# Designing an antibody Fv against a Pseudomonas DUF1652 protein

The target was a DUF1652 domain-containing protein from Pseudomonas, and the sequence used may represent a single domain of it.

Target sequence: MAGYGLSSLEIKALLERVFLPDLCRCISRDNDNMDLTLISAEDPSVYVRVPGISLRSLDSSRAIADLVAQVKGLLVARKEAVGLDLPRKMKK

The site considered here spanned several strands, a loop and a neighboring stretch of helix. The binder was an antibody Fv, with residues numbered sequentially along each chain rather than by an antibody convention.

Starting VH and VL sequences: VH: EVQLVESGGGLVQPGGSLRLSCAASGFTISSYEIHWVRQAPGKGLEWVGAINPSLGTTNYADSVKGRFTISADTSKNTAYLQMNSLRAEDTAVYYCARLGDPTGPDYFDYWGQGTLVTVSS VL: DIQMTQSPSSLSASVGDRVTITCRASQVIYAFLAWYQQKPGKAPKLLIYAAKRLQSGVPSRFSGSGSGTDFTLTISSLQPEDFATYYCQQYDSLPWTFGQGTKVEIK

All structures and effects were computed, with each outcome decided by a prediction of the interface rather than an assay. Each step altered the working design, meaning the best one so far, and was compared with it. Residues labeled VH or VL belong to the binder.

## Step 1: VL p.Ala50Phe

VL Ala50, in CDR-L2, was replaced by a much larger aromatic residue. The starting design had no reliable placement on the target, so the alanine had no assignable contacts. The variant underperformed in silico and was discarded. Its placement was also uncertain, leaving no structural explanation.

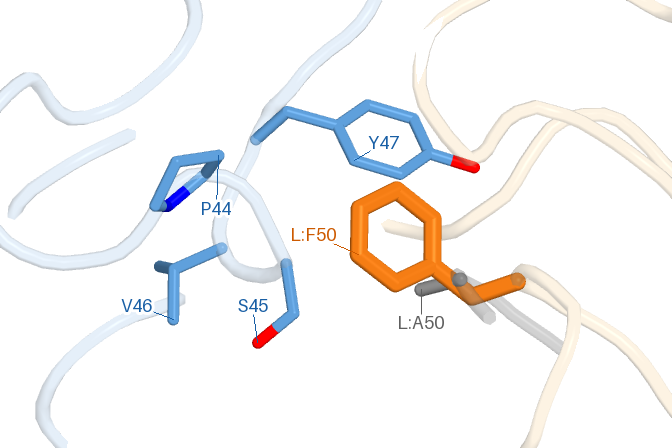
VL p.Ala50Phe with target Pro44, Ser45, Val46 and Tyr47; close-ups show the old side chain in gray, the new one in orange and target residues in blue. Here and below, any dashes link polar atoms that lie close in one sampled model; the text follows the consensus of the predictions, so the two can differ.

## Step 2: VH p.Glu33Arg

This substitution reversed the charge of VH Glu33 in CDR-H1, whose partners were likewise unknown. Predicted affinity decreased, and the glutamate stayed. With neither complex confidently modelled, the loss could not be traced to any pair of charges.

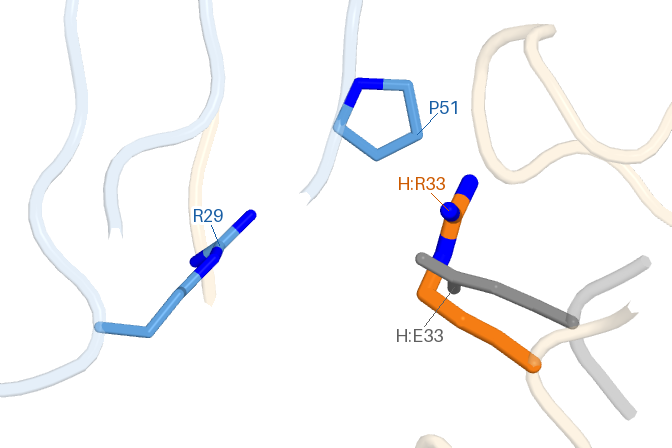
VH p.Glu33Arg with target Arg29 and Pro51.

## Step 3: VL p.Lys52Asp

The opposite reversal, positive to negative, was made at VL Lys52 in CDR-L2, again without known contacts. The change was expected to hurt and was dropped. The Fv still lacked a dependable pose, so the cause remained open.

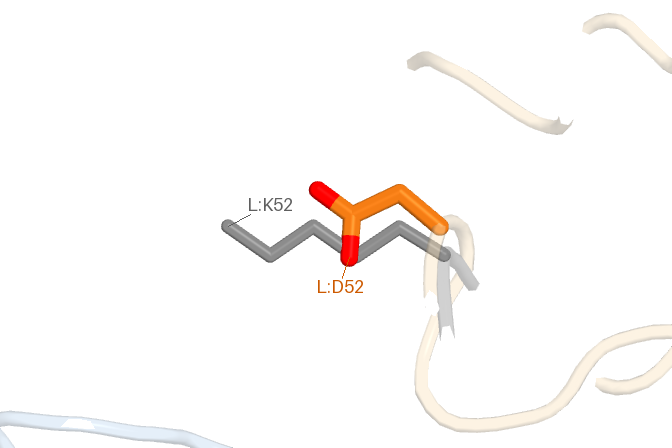
VL p.Lys52Asp, with the old binder superimposed on the new pose and no target residues drawn.

## Step 4: VL p.Ala31Tyr

VL Ala31 in CDR-L1, also without assignable partners, gave way to a bulky tyrosine. Predicted binding was reduced, and the starting sequence remained the working design. No trustworthy contacts emerged to explain the result.

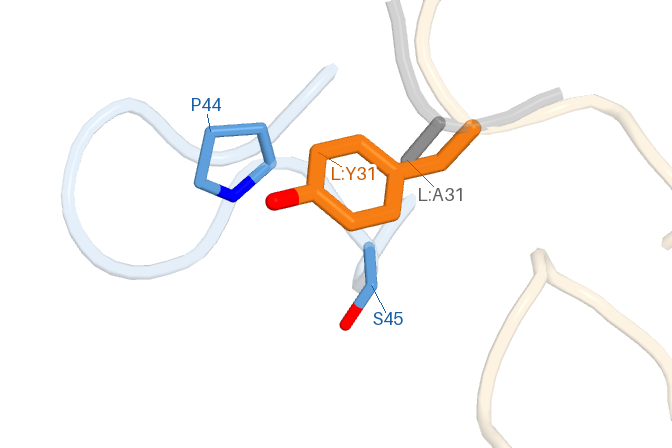
VL p.Ala31Tyr with target Pro44 and Ser45.

## Step 5: VH p.Thr57Arg

VH Thr57 in CDR-H2, whose contacts were undefined, became a long, positively charged arginine. The modelled interface improved greatly, and this variant became the working design.

The Fv now had a confident pose, in which VH Arg57 formed a salt bridge with target Asp35. Arginine probably supplied both the reach and the charge to anchor the loop there. It also lay close to target Arg29, but any repulsion between these like charges was apparently tolerated.

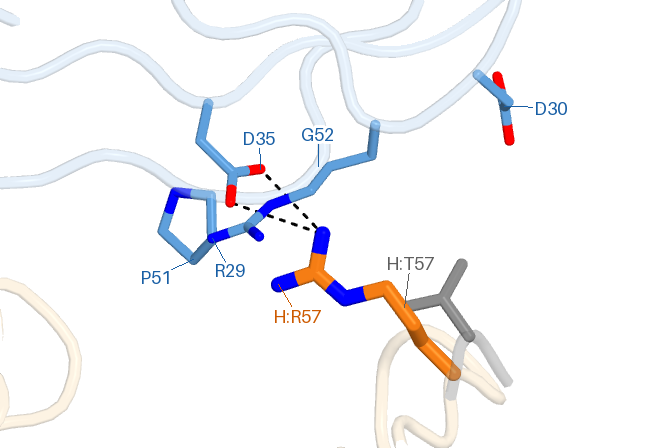
VH p.Thr57Arg with target Arg29, Asp30, Asp35, Pro51 and Gly52.

## Step 6: VH p.Leu55Thr/p.Arg57Leu/p.Gly104Trp

Before these substitutions, VH Leu55 rested against target Pro51 and Gly52, VH Arg57 paired with Asp35, and VH Gly104 in CDR-H3 grazed Arg49 and Arg78. The triple variant underperformed in silico and was set aside.

Neither VH Thr55 nor VH Leu57 held a stable contact. VH Trp104 packed against target Arg78 and Val82, and VH Pro105 gained contact with Arg49, but VH Thr103 lost its backbone-to-backbone hydrogen bond with Arg49. The added packing seemingly failed to repay the losses, although no single substitution could be blamed.

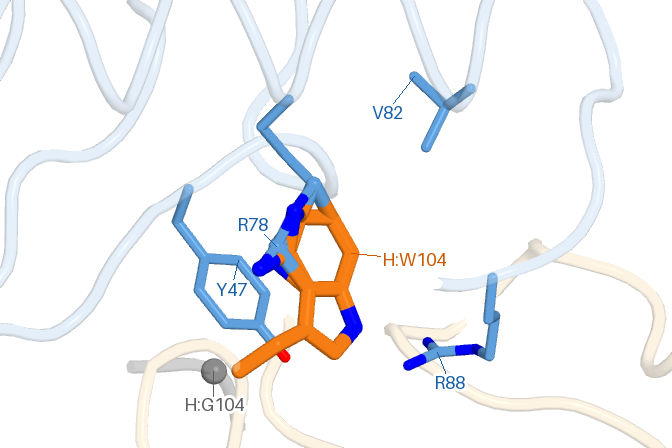
VH p.Gly104Trp with target Tyr47, Arg78, Val82 and Arg88.

## Step 7: VH p.Leu55Ile and VL p.Ala31His/p.Lys52Thr

VH Leu55 covered target Pro51 and Gly52, while VL Ala31 sat against Pro44 and Ser45. VL Lys52 touched Ser45 and formed a salt bridge with Asp43. Replacing all three decreased predicted affinity, so the working design stood.

VL His31 preserved the alanine's contacts, but VL Thr52 lost the salt bridge and only brushed Ser45. VH Ile55 had no persistent partner, perhaps because isoleucine branches closer to the backbone than leucine. Either loss could have contributed.

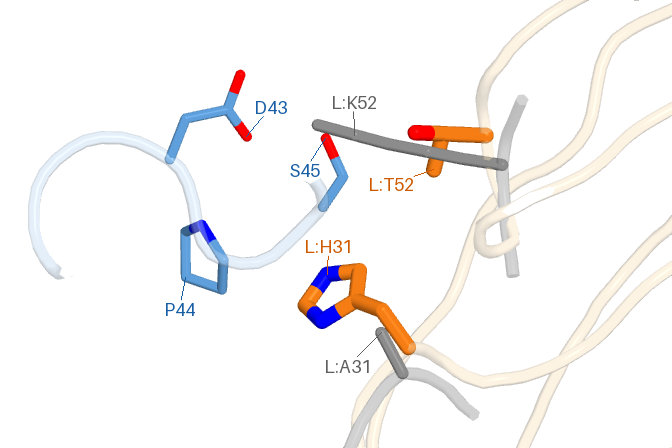
VL p.Ala31His/p.Lys52Thr with target Asp43, Pro44 and Ser45.

## Step 8: VH p.Pro105Leu/p.Asp106Glu and VL p.Trp96Tyr

In CDR-H3, VH Pro105 lay against target Tyr47, and VH Asp106 packed and formed a salt bridge with Arg49. VL Trp96 in CDR-L3 made only glancing contact with Arg49. Predicted binding was essentially unchanged, and the set was not adopted.

VH Glu106 kept both interactions with Arg49, as suited a residue of the same charge. VH Leu105 only skimmed Tyr47 and Arg78, VL Tyr96 had no lasting contact, and VL Tyr91 stopped packing on Tyr47. These changes may have been minor or may have masked a gain.

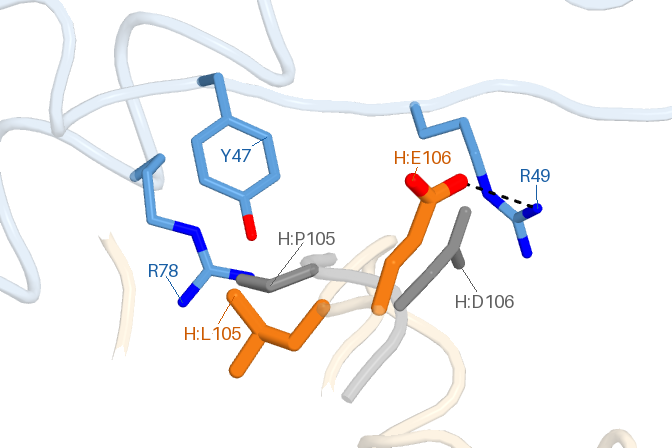
VH p.Pro105Leu/p.Asp106Glu with target Tyr47, Arg49 and Arg78.

## Step 9: VH p.Leu55Gly/p.Arg57Ser and VL p.Tyr91Phe

VH Leu55 and VH Arg57 engaged target Pro51, Gly52 and Asp35 as before. VL Tyr91 in CDR-L3 packed and hydrogen-bonded with Tyr47, while its backbone bonded to Arg49. The modelled interface deteriorated, and the variant was rejected.

VH Gly55 lost the packing, and VH Ser57 merely grazed target Arg29. VL Phe91 gave up the hydrogen bond to Tyr47 but retained the other contacts. Stripping two CDR-H2 side chains was a plausible cause, though the combination hid each substitution's own effect.

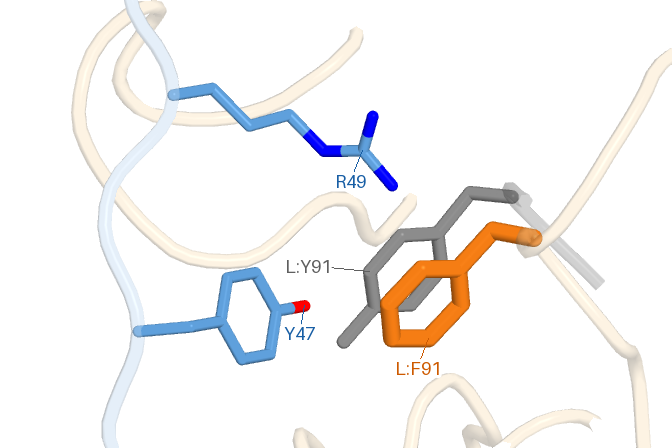
VL p.Tyr91Phe with target Tyr47 and Arg49.

## Step 10: VL p.Phe32Met

VL Phe32 in CDR-L1 packed against target Thr37, Ile39 and Tyr47. With methionine in its place, the variant outperformed the working design in silico and succeeded it.

VL Met32 kept Ile39 and Tyr47 but no longer packed on Thr37. The contacts alone did not explain the gain. A flexible hydrophobic chain may simply have fitted this surface more comfortably than a rigid ring.

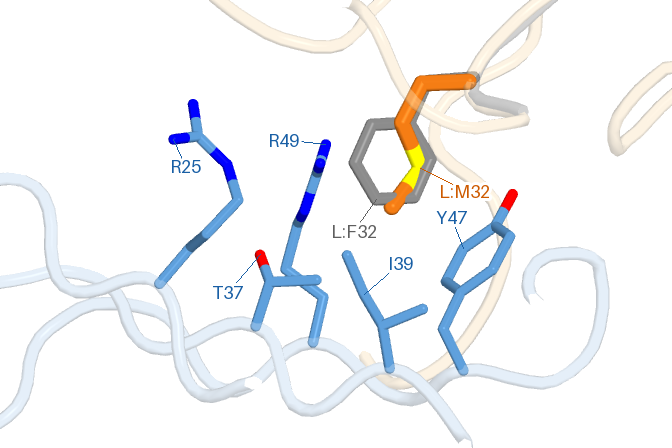
VL p.Phe32Met with target Arg25, Thr37, Ile39, Tyr47 and Arg49.

## Step 11: VL p.Tyr30Lys

VL Tyr30 in CDR-L1, which lay across target Leu23, Arg25 and Ile39, was changed to lysine. Predicted affinity fell sharply, and the tyrosine was retained.

The complex no longer had a reliable pose. An aromatic ring can cover hydrophobic side chains and lie alongside an arginine, whereas lysine probably offered less packing surface and brought a like charge toward Arg25.

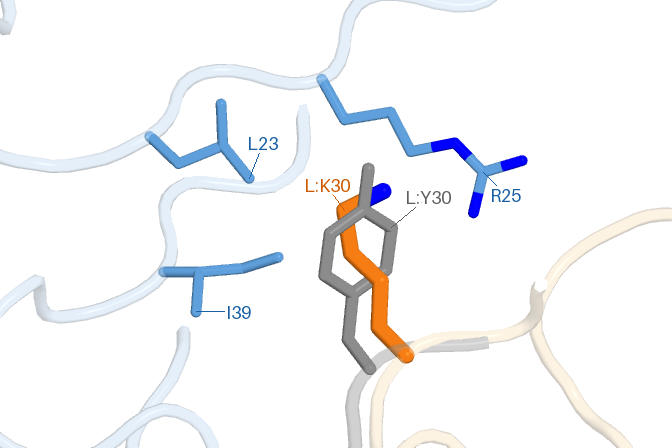
VL p.Tyr30Lys with target Leu23, Arg25 and Ile39.

## Step 12: VH p.Arg57Tyr/p.Asp106Leu and VL p.Met32Phe

VH Arg57 and VH Asp106 formed salt bridges with target Asp35 and Arg49, respectively, and VL Met32 packed on Ile39 and Tyr47. Together, their replacements were expected to hurt severely, and none was kept.

The Fv could not be placed with confidence. Removing the charges behind two salt bridges was the likeliest reason, compounded by reversing step 10, but the individual costs could not be separated.

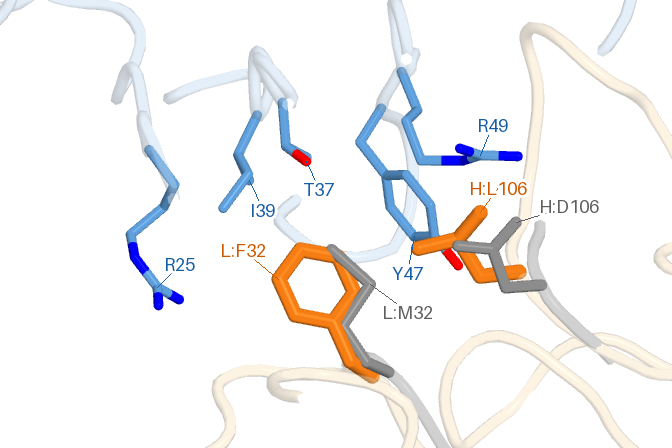
VH p.Asp106Leu and VL p.Met32Phe with target Arg25, Thr37, Ile39, Tyr47 and Arg49.

## Step 13: VL p.Tyr91Phe

This time the hydroxyl of VL Tyr91 was removed without accompanying changes. The tyrosine had packed and hydrogen-bonded with target Tyr47 and made a backbone hydrogen bond to Arg49. Predicted binding was improved, and phenylalanine entered the working design.

VL Phe91 kept only the bond to Arg49, and VL Ala50 also lost contact with Tyr47. However, the backbones of VH Gly104 and VH Asp106 gained hydrogen bonds to Arg78 and Tyr47, respectively, and VH Pro105 packed on Arg78. Losing the hydroxyl may have let CDR-H3 settle more closely. The result also pointed to the VH substitutions as the trouble in step 9.

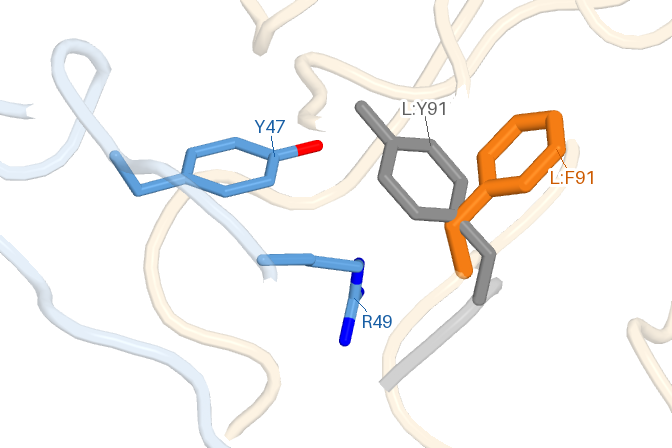
VL p.Tyr91Phe with target Tyr47 and Arg49.

## Step 14: VH p.Leu55Gly

VH Leu55, still resting on target Pro51 and Gly52, was the only residue changed. The modelled interface deteriorated markedly, so leucine stayed.

Glycine made no stable contact, and the effects extended into CDR-H3. VH Gly104 lost its bond to target Arg78, while VH Asp106 lost packing and a hydrogen bond with Tyr47. Leucine therefore seemed to steady the wider interface, consistent with the failure of threonine and isoleucine to hold its local contacts.

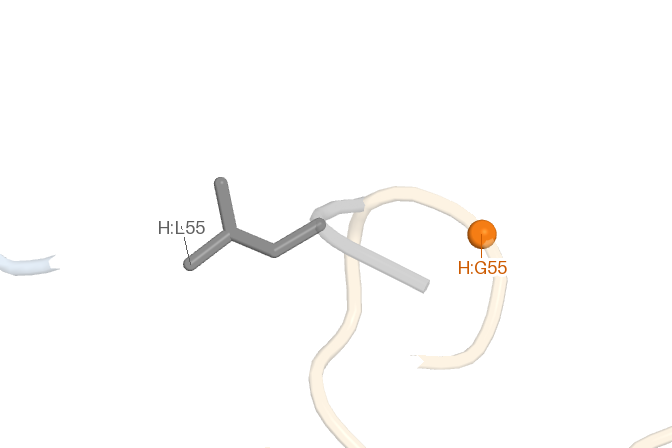
VH p.Leu55Gly, with the old binder superimposed on the new pose and no target residues drawn.

## Step 15: VH p.Asp106Glu and VL p.Leu94Trp/p.Trp96Tyr

VH Asp106 packed on target Tyr47 and Arg49, hydrogen-bonding with the former and forming a salt bridge with the latter. In CDR-L3, VL Leu94 only brushed Arg29, and VL Trp96 had no consistent partner. Predicted affinity increased, and all three substitutions were carried forward.

VL Trp94 packed on target Arg29, while VL Tyr96 still had no stable contact. VH Glu106 kept its Arg49 interactions and one hydrogen bond to Tyr47. The backbones of VH Asp101 and VH Gly104 gained bonds to Arg49, and VL Met32 reached Arg25, although the VH Gly104 bond to Arg78 and the VL Phe91 bond to Arg49 disappeared. A broad indole against arginine was a plausible source of the gain, but it was never tested alone.

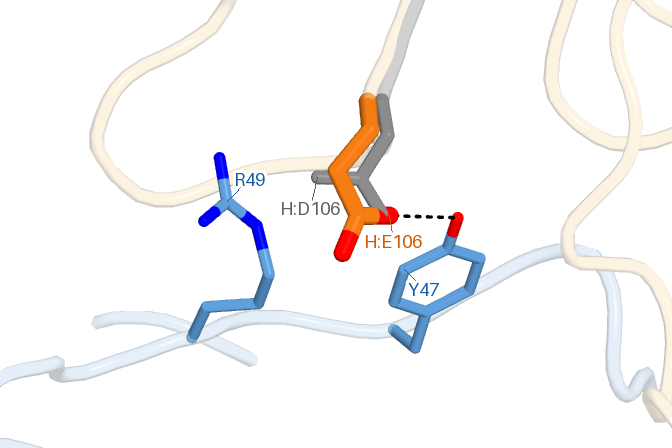
VH p.Asp106Glu with target Tyr47 and Arg49.

## The final design

The design from step 15 was the best overall, with a confidently modelled interface, and it far outperformed the start in silico. It carried VH p.Thr57Arg/p.Asp106Glu and VL p.Phe32Met/p.Tyr91Phe/p.Leu94Trp/p.Trp96Tyr.

Final VH and VL sequences: VH: EVQLVESGGGLVQPGGSLRLSCAASGFTISSYEIHWVRQAPGKGLEWVGAINPSLGRTNYADSVKGRFTISADTSKNTAYLQMNSLRAEDTAVYYCARLGDPTGPEYFDYWGQGTLVTVSS VL: DIQMTQSPSSLSASVGDRVTITCRASQVIYAMLAWYQQKPGKAPKLLIYAAKRLQSGVPSRFSGSGSGTDFTLTISSLQPEDFATYYCQQFDSWPYTFGQGTKVEIK

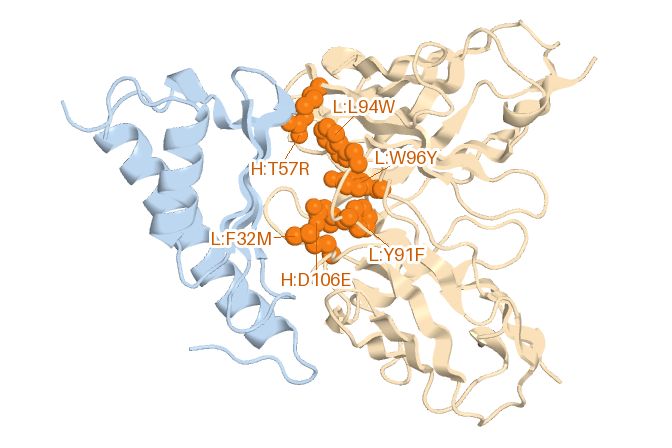
The whole final complex, with the target in pale blue, the binder in pale orange and side chains that differ from the start as orange spheres.

## What the predictions favored at this site

The clearest preferences were arginine at VH 57 to reach target Asp35, leucine at VH 55 to cover Pro51 and Gly52, and aromatic tyrosine at VL 30 across Leu23, Arg25 and Ile39. Around target Tyr47, the predictions favored flexible methionine at VL 32 and phenylalanine over tyrosine at VL 91.

Other features had less direct support. Target Arg49 was held by an acidic side chain at VH 106 and by the backbones of VH Asp101, Thr103 and Gly104. VL Lys52 and VL Arg53 complemented target Asp43, VL Asp92 paired with Arg25, and VL Trp94 covered Arg29. Small alanines at VL 31 and VL 50 sat against Ser45 in the target's loop.

The predictions argued most strongly against glycine at VH 55, lysine at VL 30 and a combination that neutralized both VH 57 and VH 106. Aromatic bulk at VL 31 or VL 50 and charge reversals at VH 33 or VL 52 were also disfavored, though they were tested only before a reliable pose existed.